Scientist: The target is a eukaryotic peptidase of family C78: MQNGIDDAGALTYLNFAGWGCAYRSLQSIWSWFILNGFTDKPVPTHLDIQKCLVEIKDKEEKFIGSRQWIGSTEIGFVLDHMLGIESRYIVTNSGGEVAERARELLQHFQTVGSPVMIGGAQLAHTILGVDFDENSGECKFLVLDPHYTGSEDLKTVLSKGWCGWKPASFWHTEHFYNIVLPQTPTNVL

The starting binder is a nanobody: QVQLQESGGGLVQAGDSLRLSCAASGRTFSKSPMGWFRQAPGKEREFVAASFKIDLVADSVKGRFTISRNNAKNTVYLQMNSLKPEDTAVYYCVATEEGLGLYYIFAERPLYWGQGTQVTVSS

Here is the predicted structure of the unmutated complex.
């Protein structure tokens, strides 16, 4: 049985690939908000993210400095607390349901435009766009390379080819997914 | 020492409502995610709902199922409305450690599982 604790080889590989991916996804989303003029606050470090979650009482003090994973909800909490950015969520039980929501994701990218984070199957991915064919219903997802560690702008990400188009089958049919969709302010309240 | 005890399951007809309860003992879960998974015969378990700082519900039951909790009673509830035969399953209460957040529910790593309560929806 494979899990994050019991298989030292697979655990090491999964921890390297998985535990930090959501932190990197938040950093990439944050960079997008900087580039689009919504904030000038610097991209938070992993430690900054952890401190935020403790400050809002989502996590206990021992979380700071740990290698504990975070998910889509934690990303939303950090964006809300530190930037005042509200988020929407899509929760699915299968990769097929992710594909069924592609039209909603397309609308998000056409209106708000922020990158989104999808968590599931013990991995975190950043989706940068969706290519949806209205006639056939086929869709592809522009996914940030999970090894990308930069916190810079999307312009740099695109120019260096750190993203690739993935078919709907990229999402596992037997796994849950939670997608956080960071929103831009709709007005100045 | 930690125990999660589900109740409220049973046999109902399509369109009926049921309310499941899960009482936790052995520790307080007021600062921990709690939620529900279900498993139909011959199928993989699936996420239904979870509650912590926000409530999240699987798309397949959104608008029909509502999760709530009473932290003073250390209890989480699942209100299931407009039940369909495809909702037939064993429903499991789940919880994870304080300080782990909702991620661990969605990563399929809840630390504590109840024994389950059967819900059967006849047509």
């Amino acid at each position: 049985m494979q899990n994050g604790i019991d298989d030292a080889g697979a655990l090491t590989y999964l921890n390297f690939a998985g535990w930090g991916c959501a932190y990197r996804s938040l950093q990439s989303i944050w960079s997008w908000f900087i580039l689009n003029g919504f904030t000038d606050k610097p991209v938070p470090t992993h430690l900054d993210i952890q401190k935020c979650l403790v400050e809002i009482k989502d996590k206990e003090e021992k979380f700071i400095g740990s290698r504990q994973w975070i998910g889509s909800t934690e990303i939303g909490f950090v964006l809300d607390h530190m930037l005042g950015i509200e988020s929407r969520y899509i929760v699915t039980n299968s990769g097929g349901e992710v594909a069924e929501r592609a039209r909603e994701l397309l609308q998000h990218f056409q209106t708000v435009g922020s990158p989104v984070m999808i968590g599931g199957a013990q991995l975190a991915h950043t989706i940068l766009g969706v290519d949806f064919d209205e006639n056939s219903g086929e869709c592809k997802f522009l996914v940030l390379d999970p090894h990308y560690t930069g916190s810079e702008d999307l312009k740099t990400v695109l120019s260096k080819g750190w993203c690739g188009w993935k078919p709907a089958s990229f999402w596992h049919t037997e796994h849950f997914y939670n997608i956080v969709l960071p929103q831009t302010p709709t007005n100045v309240l | 020492q930690v125990q999660l005890q589900e109740s409220g399951g049973g046999l109902v007809q399509a369109g009926d409502s049921l309310r499941l309860s899960c009482a936790a003992s052995g520790r307080t879960f007021s600062k921990s995610p709690m939620g529900w998974f279900r498993q139909a015969p011959g199928k993989e378990r699936e996420f239904v709902a979870a509650s912590f700082k926000i409530d999240l519900v699987a798309d397949s039951v959104k608008g029909r199922f509502t999760i709530s909790r009473n932290n003073a009673k250390n209890t989480v509830y699942l209100q299931m409305n407009s039940l369909k035969p495809e909702d037939t399953a064993v429903y499991y209460c789940v919880a994870t450690e304080e300080g782990l957040g909702l991620y661990y529910i969605f990563a399929e790593r809840p630390l504590y599982w109840g024994q389950g309560t059967q819900v059967t929806v006849s047509s």

With each chain numbered sequentially, how does it sit?

Colleague: In CDR2, binder I54 and L56 lie against target Y89, while D59 pairs backbones with target V91. In CDR3, Y103 covers the target loop from W69 to G71. Framework F47 rests on target V91 and F176. All structures and outcomes here are computed predictions, not measurements. Each round builds on, and is compared with, the best design so far, the reference.

Scientist: What does E to T at position 108, in CDR3, do?

Colleague: Predicted affinity decreases sharply. Binder E108 leans on target F176, and the variant has no reliable placement. The shorter threonine may lose a contact that steadies this starting arrangement.

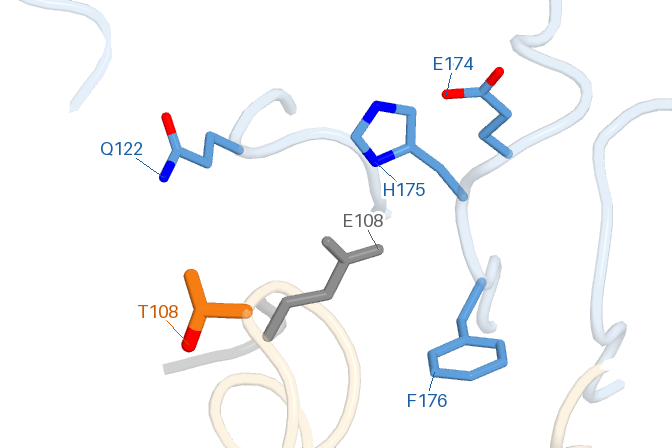
E to T at position 108 near target F176, with the old side chain gray, the new one orange and target residues blue. The close-ups each come from a single predicted structure, whose polar contacts are dashed; some don't hold up in repeat predictions, and the text doesn't count them.

Scientist: And F to K at position 52, in CDR2, with F to M at position 106, in CDR3?

Colleague: The pair is far inferior by the score. Binder F52 grazes target D58, and F106 lies against target V91 and N178. With both rings gone the pose is uncertain, and neither mutation can be singled out.

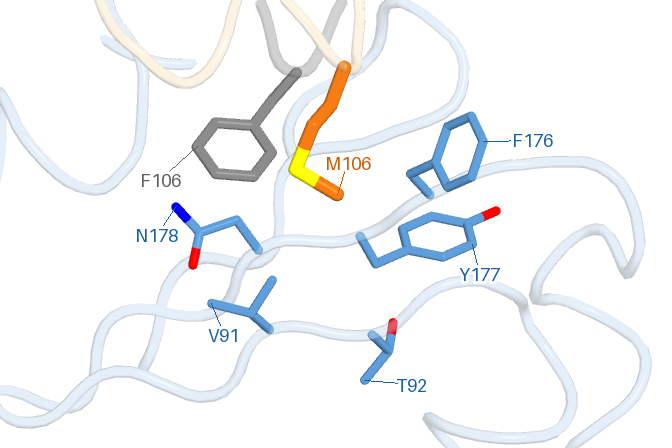
F to M at position 106, with target V91, F176 and N178.

Scientist: How about Y to Q at position 104?

Colleague: That is predicted to be deleterious. The tyrosine only brushes target Q68 and W69, yet no clear pose emerges with glutamine. Such light contact hardly explains the loss.

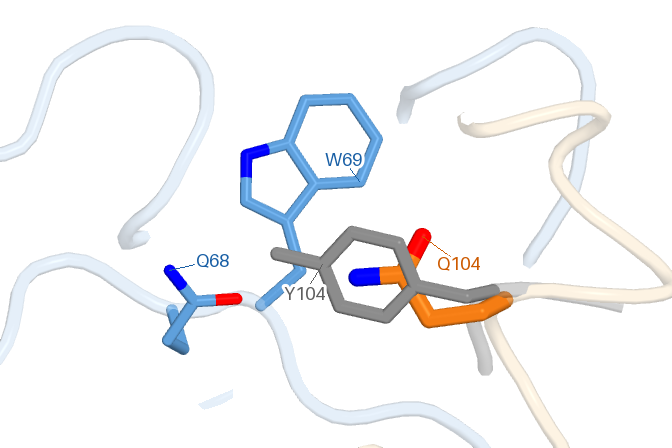
Y to Q at position 104, beside target Q68 and W69.

Scientist: What happens with E to Q at position 98?

Colleague: The predicted effect is negative. Binder E98 sits near target E60, so removing its charge might relieve repulsion, but the placement becomes unreliable. The contacts don't say why.

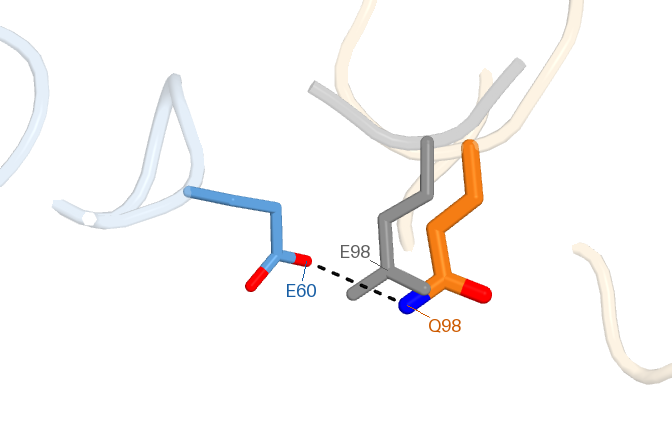
E to Q at position 98, with target E60.

Scientist: Next is Y to P at position 103.

Colleague: It is predicted to be severely damaging. The tyrosine spans target W69, I70 and G71, whereas the variant has no settled pose. Proline restricts the backbone and lacks an amide hydrogen, so it may distort CDR3.

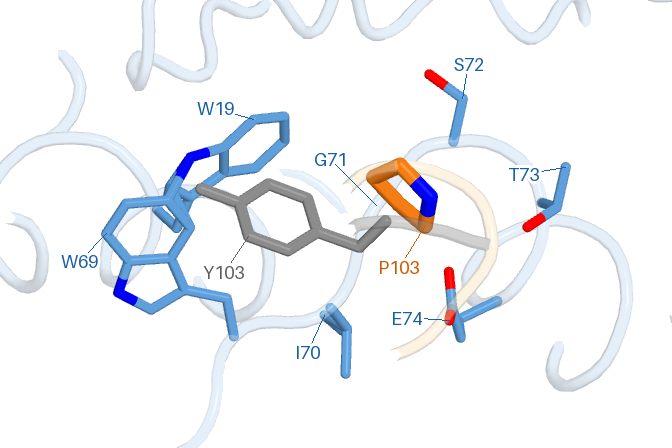
Y to P at position 103, with target W69, I70 and G71.

Scientist: What about D to W at position 59?

Colleague: Predicted affinity increases greatly, and this becomes the reference. Aspartate forms a salt bridge with target R101. Tryptophan gives that up but keeps the backbone hydrogen bond to target V91 and nestles against I90, R101 and E104. Its broad ring probably suits the isoleucine and the hydrocarbon stems of the charged residues.

Elsewhere, binder Y104 gains a hydrogen bond to target Q68, and binder E98 moves away from target E60. Binder F106 and E108 lose touch with target N178 and F176, respectively.

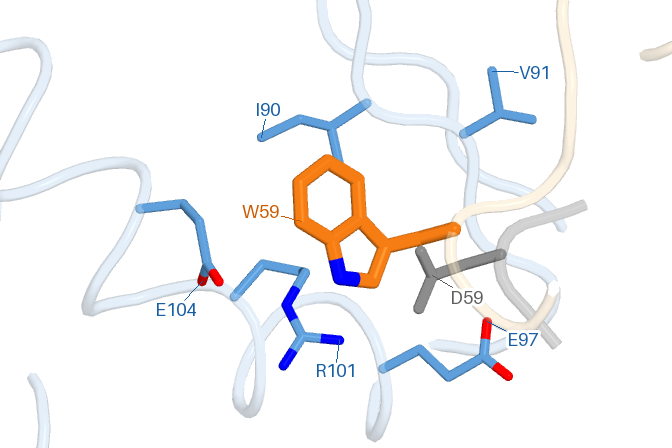
D to W at position 59, with target I90, V91, R101 and E104.

Scientist: From there, A to T at position 58 with W to G at position 59?

Colleague: Together they are predicted to be strongly deleterious. Where alanine skims target V91 and N93, threonine hydrogen-bonds to N93. Glycine keeps the backbone bond but vacates target I90, R101 and E104, and binder K62 approaches the like-charged R101. Losing the ring is the likelier cause, though this round doesn't isolate it.

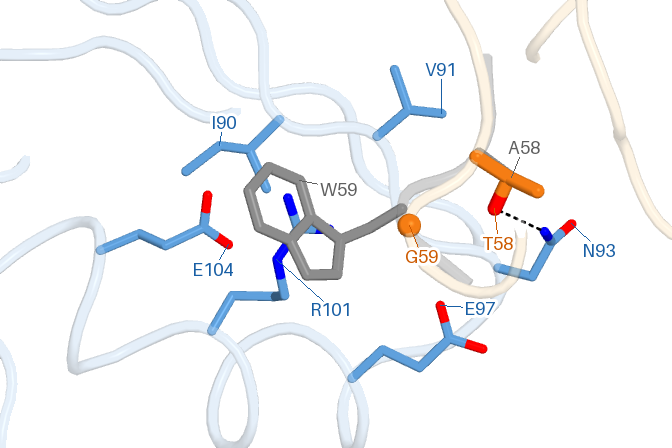
A to T at position 58 and W to G at position 59, with target I90, N93 and R101.

Scientist: And K to L at position 53 with W to D at position 59?

Colleague: Predicted affinity decreases steeply. Leucine keeps lysine's contact with target D58 and F77 but loses its hydrogen bond to the target I56 backbone. Aspartate restores the salt bridge to target R101, but sits near the negative E104 and lacks the pairing with V91. Binder F106 regains target N178, while binder Y104 loses its bond to target Q68. Either mutation could contribute.

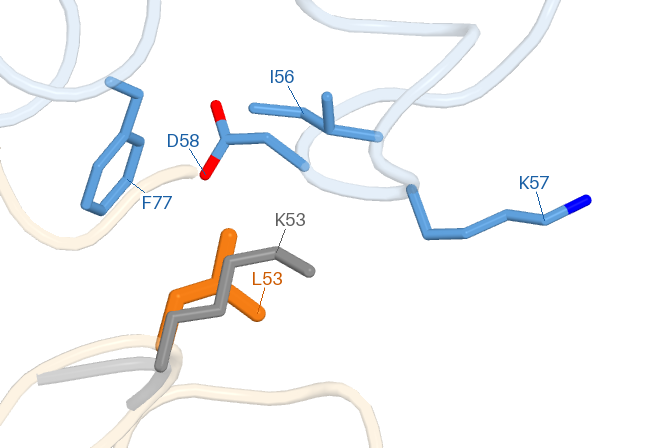
K to L at position 53, with target I56, D58 and F77.

Scientist: What if W to D at position 59 comes with L to G at position 100?

Colleague: By the score, that is much inferior. In the reference, W59 covers the patch around target I90, and L100 makes a backbone hydrogen bond to target K59. The variant cannot be placed with confidence, and this round alone can't divide the blame.

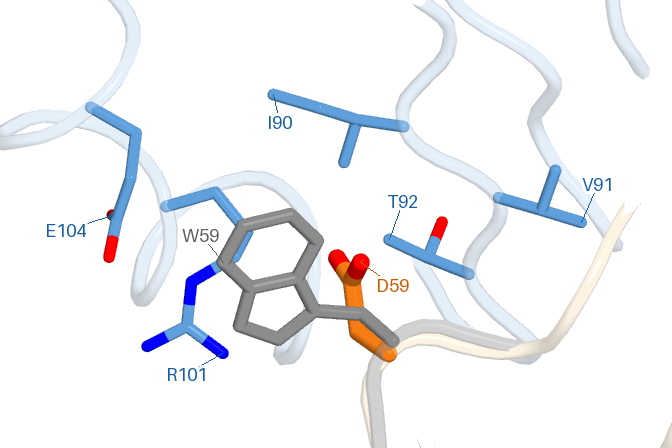
W to D at position 59, laid onto the earlier design's pose, with target I90, R101 and E104.

Scientist: How does Y to L at position 103 fare?

Colleague: It is predicted to be neutral, so tyrosine stays. Leucine still meets target W69 but gives up I70 and G71. The ring seems dispensable in this reference, consistent with proline's trouble lying in the backbone.

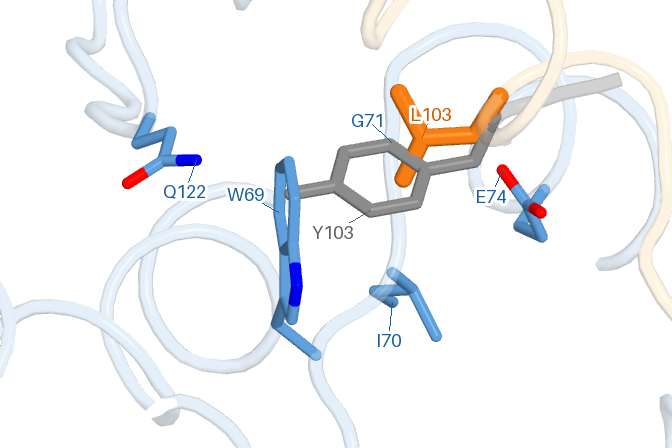
Y to L at position 103, with target W69, I70 and G71.

Scientist: And L to G at position 100 alone?

Colleague: The mutation is predicted to be tolerated, without displacing the reference. The backbone bond to target K59 goes, and glycine merely grazes target D58 and K59. That points to position 59 as the problem in the earlier pair.

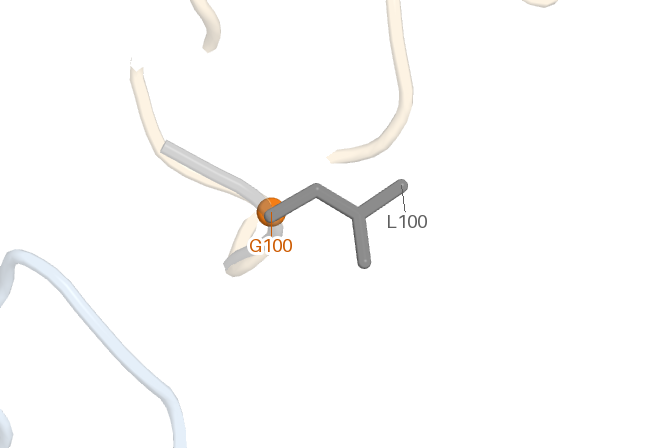
L to G at position 100, with no target residue near enough to draw.

Scientist: What about L to D at position 56?

Colleague: The predicted effect is strongly negative. Leucine fits against target T73, Y89 and V91, and with aspartate no dependable pose is found. Burying a charge on this largely nonpolar surface is probably costly.

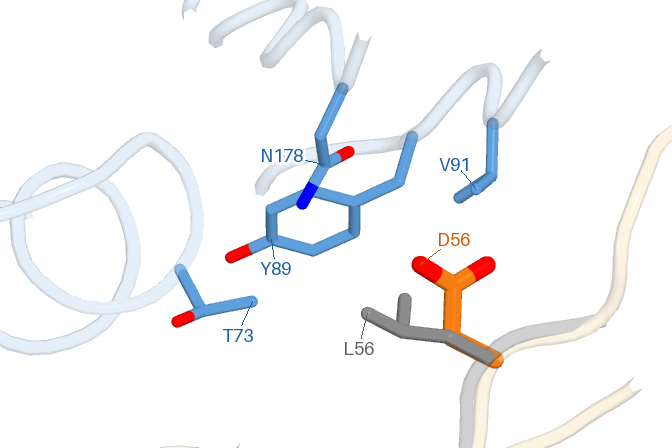
L to D at position 56, laid onto the earlier design's pose, with target T73, Y89 and V91.

Scientist: And K to I at position 53?

Colleague: Predicted affinity is essentially unchanged, and lysine stays. Like leucine, isoleucine loses the bond to target I56 but still lies against D58 and F77. Lysine's hydrocarbon stem may matter more than its charge.

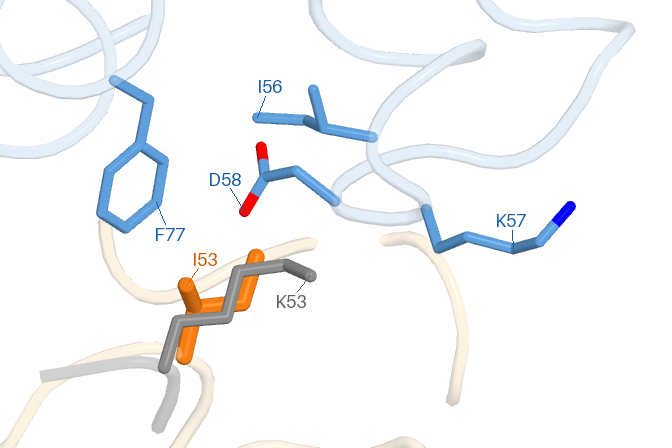
K to I at position 53, with target I56, D58 and F77.

Scientist: Now F to W at position 52 with E to N at position 108?

Colleague: The pair is predicted to be beneficial and becomes the reference. Phenylalanine simply rests on target D58. Tryptophan, whose ring carries an NH donor, hydrogen-bonds to it and also reaches target F77. Neither glutamate nor asparagine at 108 makes lasting target contact here, so W52 is the plausible source, though it isn't tested alone.

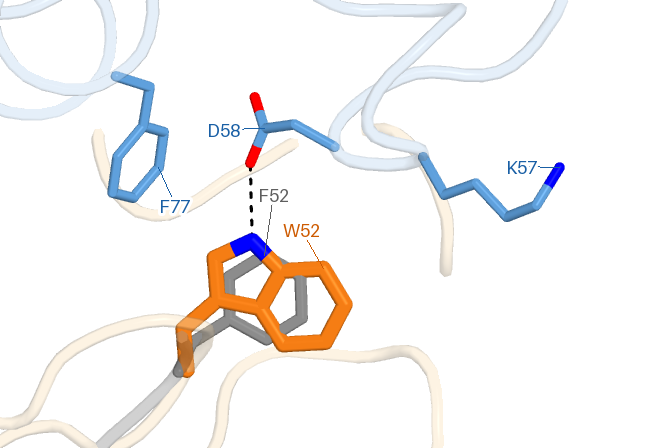
F to W at position 52, with target D58 and F77.

Scientist: What follows from L to W at position 56 with F to W at position 106?

Colleague: They are predicted to be highly damaging. Binder L56 tucks against target Y89 and V91, and F106 now rests on target F176. With the larger rings the pose is unresolved. Crowding is plausible, but could come from either site.

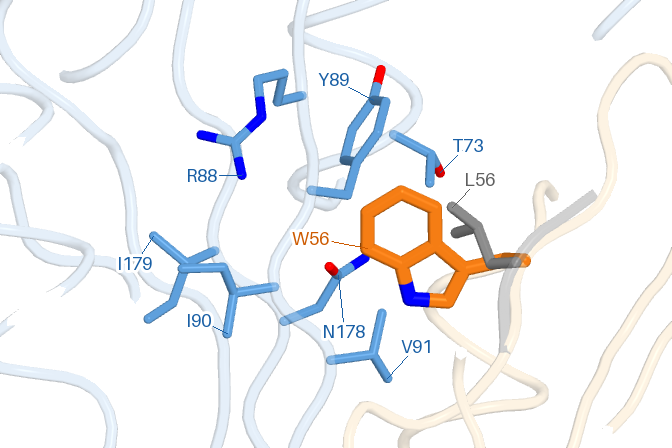
L to W at position 56, laid onto the earlier design's pose, with target T73, Y89 and V91.

Scientist: And W to D at position 59 by itself?

Colleague: Predicted affinity decreases substantially. Aspartate keeps the backbone bond to target V91 and forms the R101 salt bridge, but leaves I90 and E104 uncovered. Binder K62 also moves away from the like-charged target R88, yet that doesn't compensate. Broad coverage here appears worth more than the ion pair.

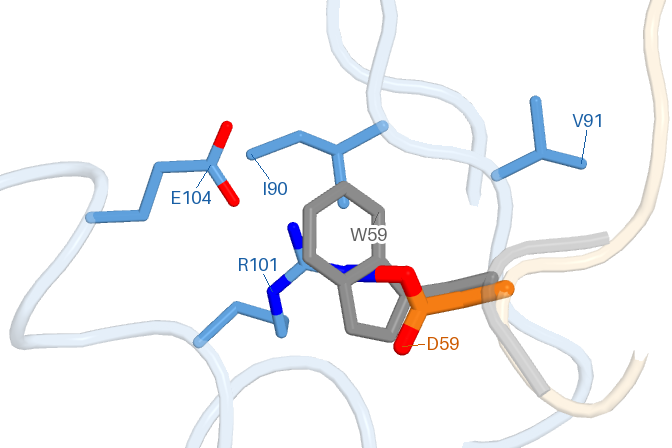
W to D at position 59, with target I90, V91, R101 and E104.

Scientist: Which design comes out best overall?

Colleague: The one carrying F to W at position 52, D to W at position 59 and E to N at position 108. It has a confidently modelled interface and is far superior to the start by the score: QVQLQESGGGLVQAGDSLRLSCAASGRTFSKSPMGWFRQAPGKEREFVAASWKIDLVAWSVKGRFTISRNNAKNTVYLQMNSLKPEDTAVYYCVATEEGLGLYYIFANRPLYWGQGTQVTVSS

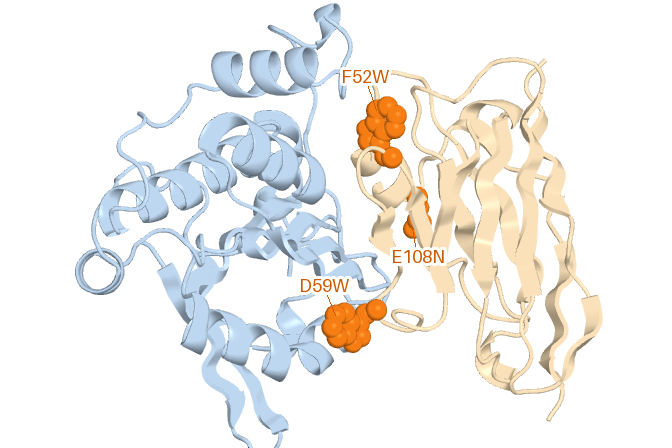
The whole final complex, target pale blue and binder pale orange, with side chains that differ from the start as orange spheres.

Scientist: So what does this target want from a binder?

Colleague: Above all, the predictions favor tryptophan at binder position 59, covering target I90, R101 and E104 while its backbone pairs with V91. They favor nonpolar side chains such as I54 and L56 against target Y89, and probably tryptophan at 52, bridging target D58 and F77. Binder F47 and F106 supply rings against target F176, and Y104 and E98 look worth keeping. There is latitude for isoleucine at 53, glycine at 100 or leucine at 103, each tried singly.

The predictions disfavor aspartate at 56 or 59, proline at 103 and, in the starting design, threonine at 108. Glycine at 59, lysine at 52, tryptophan at 56, and methionine or tryptophan at 106 are suspect too, though each appears only alongside another mutation.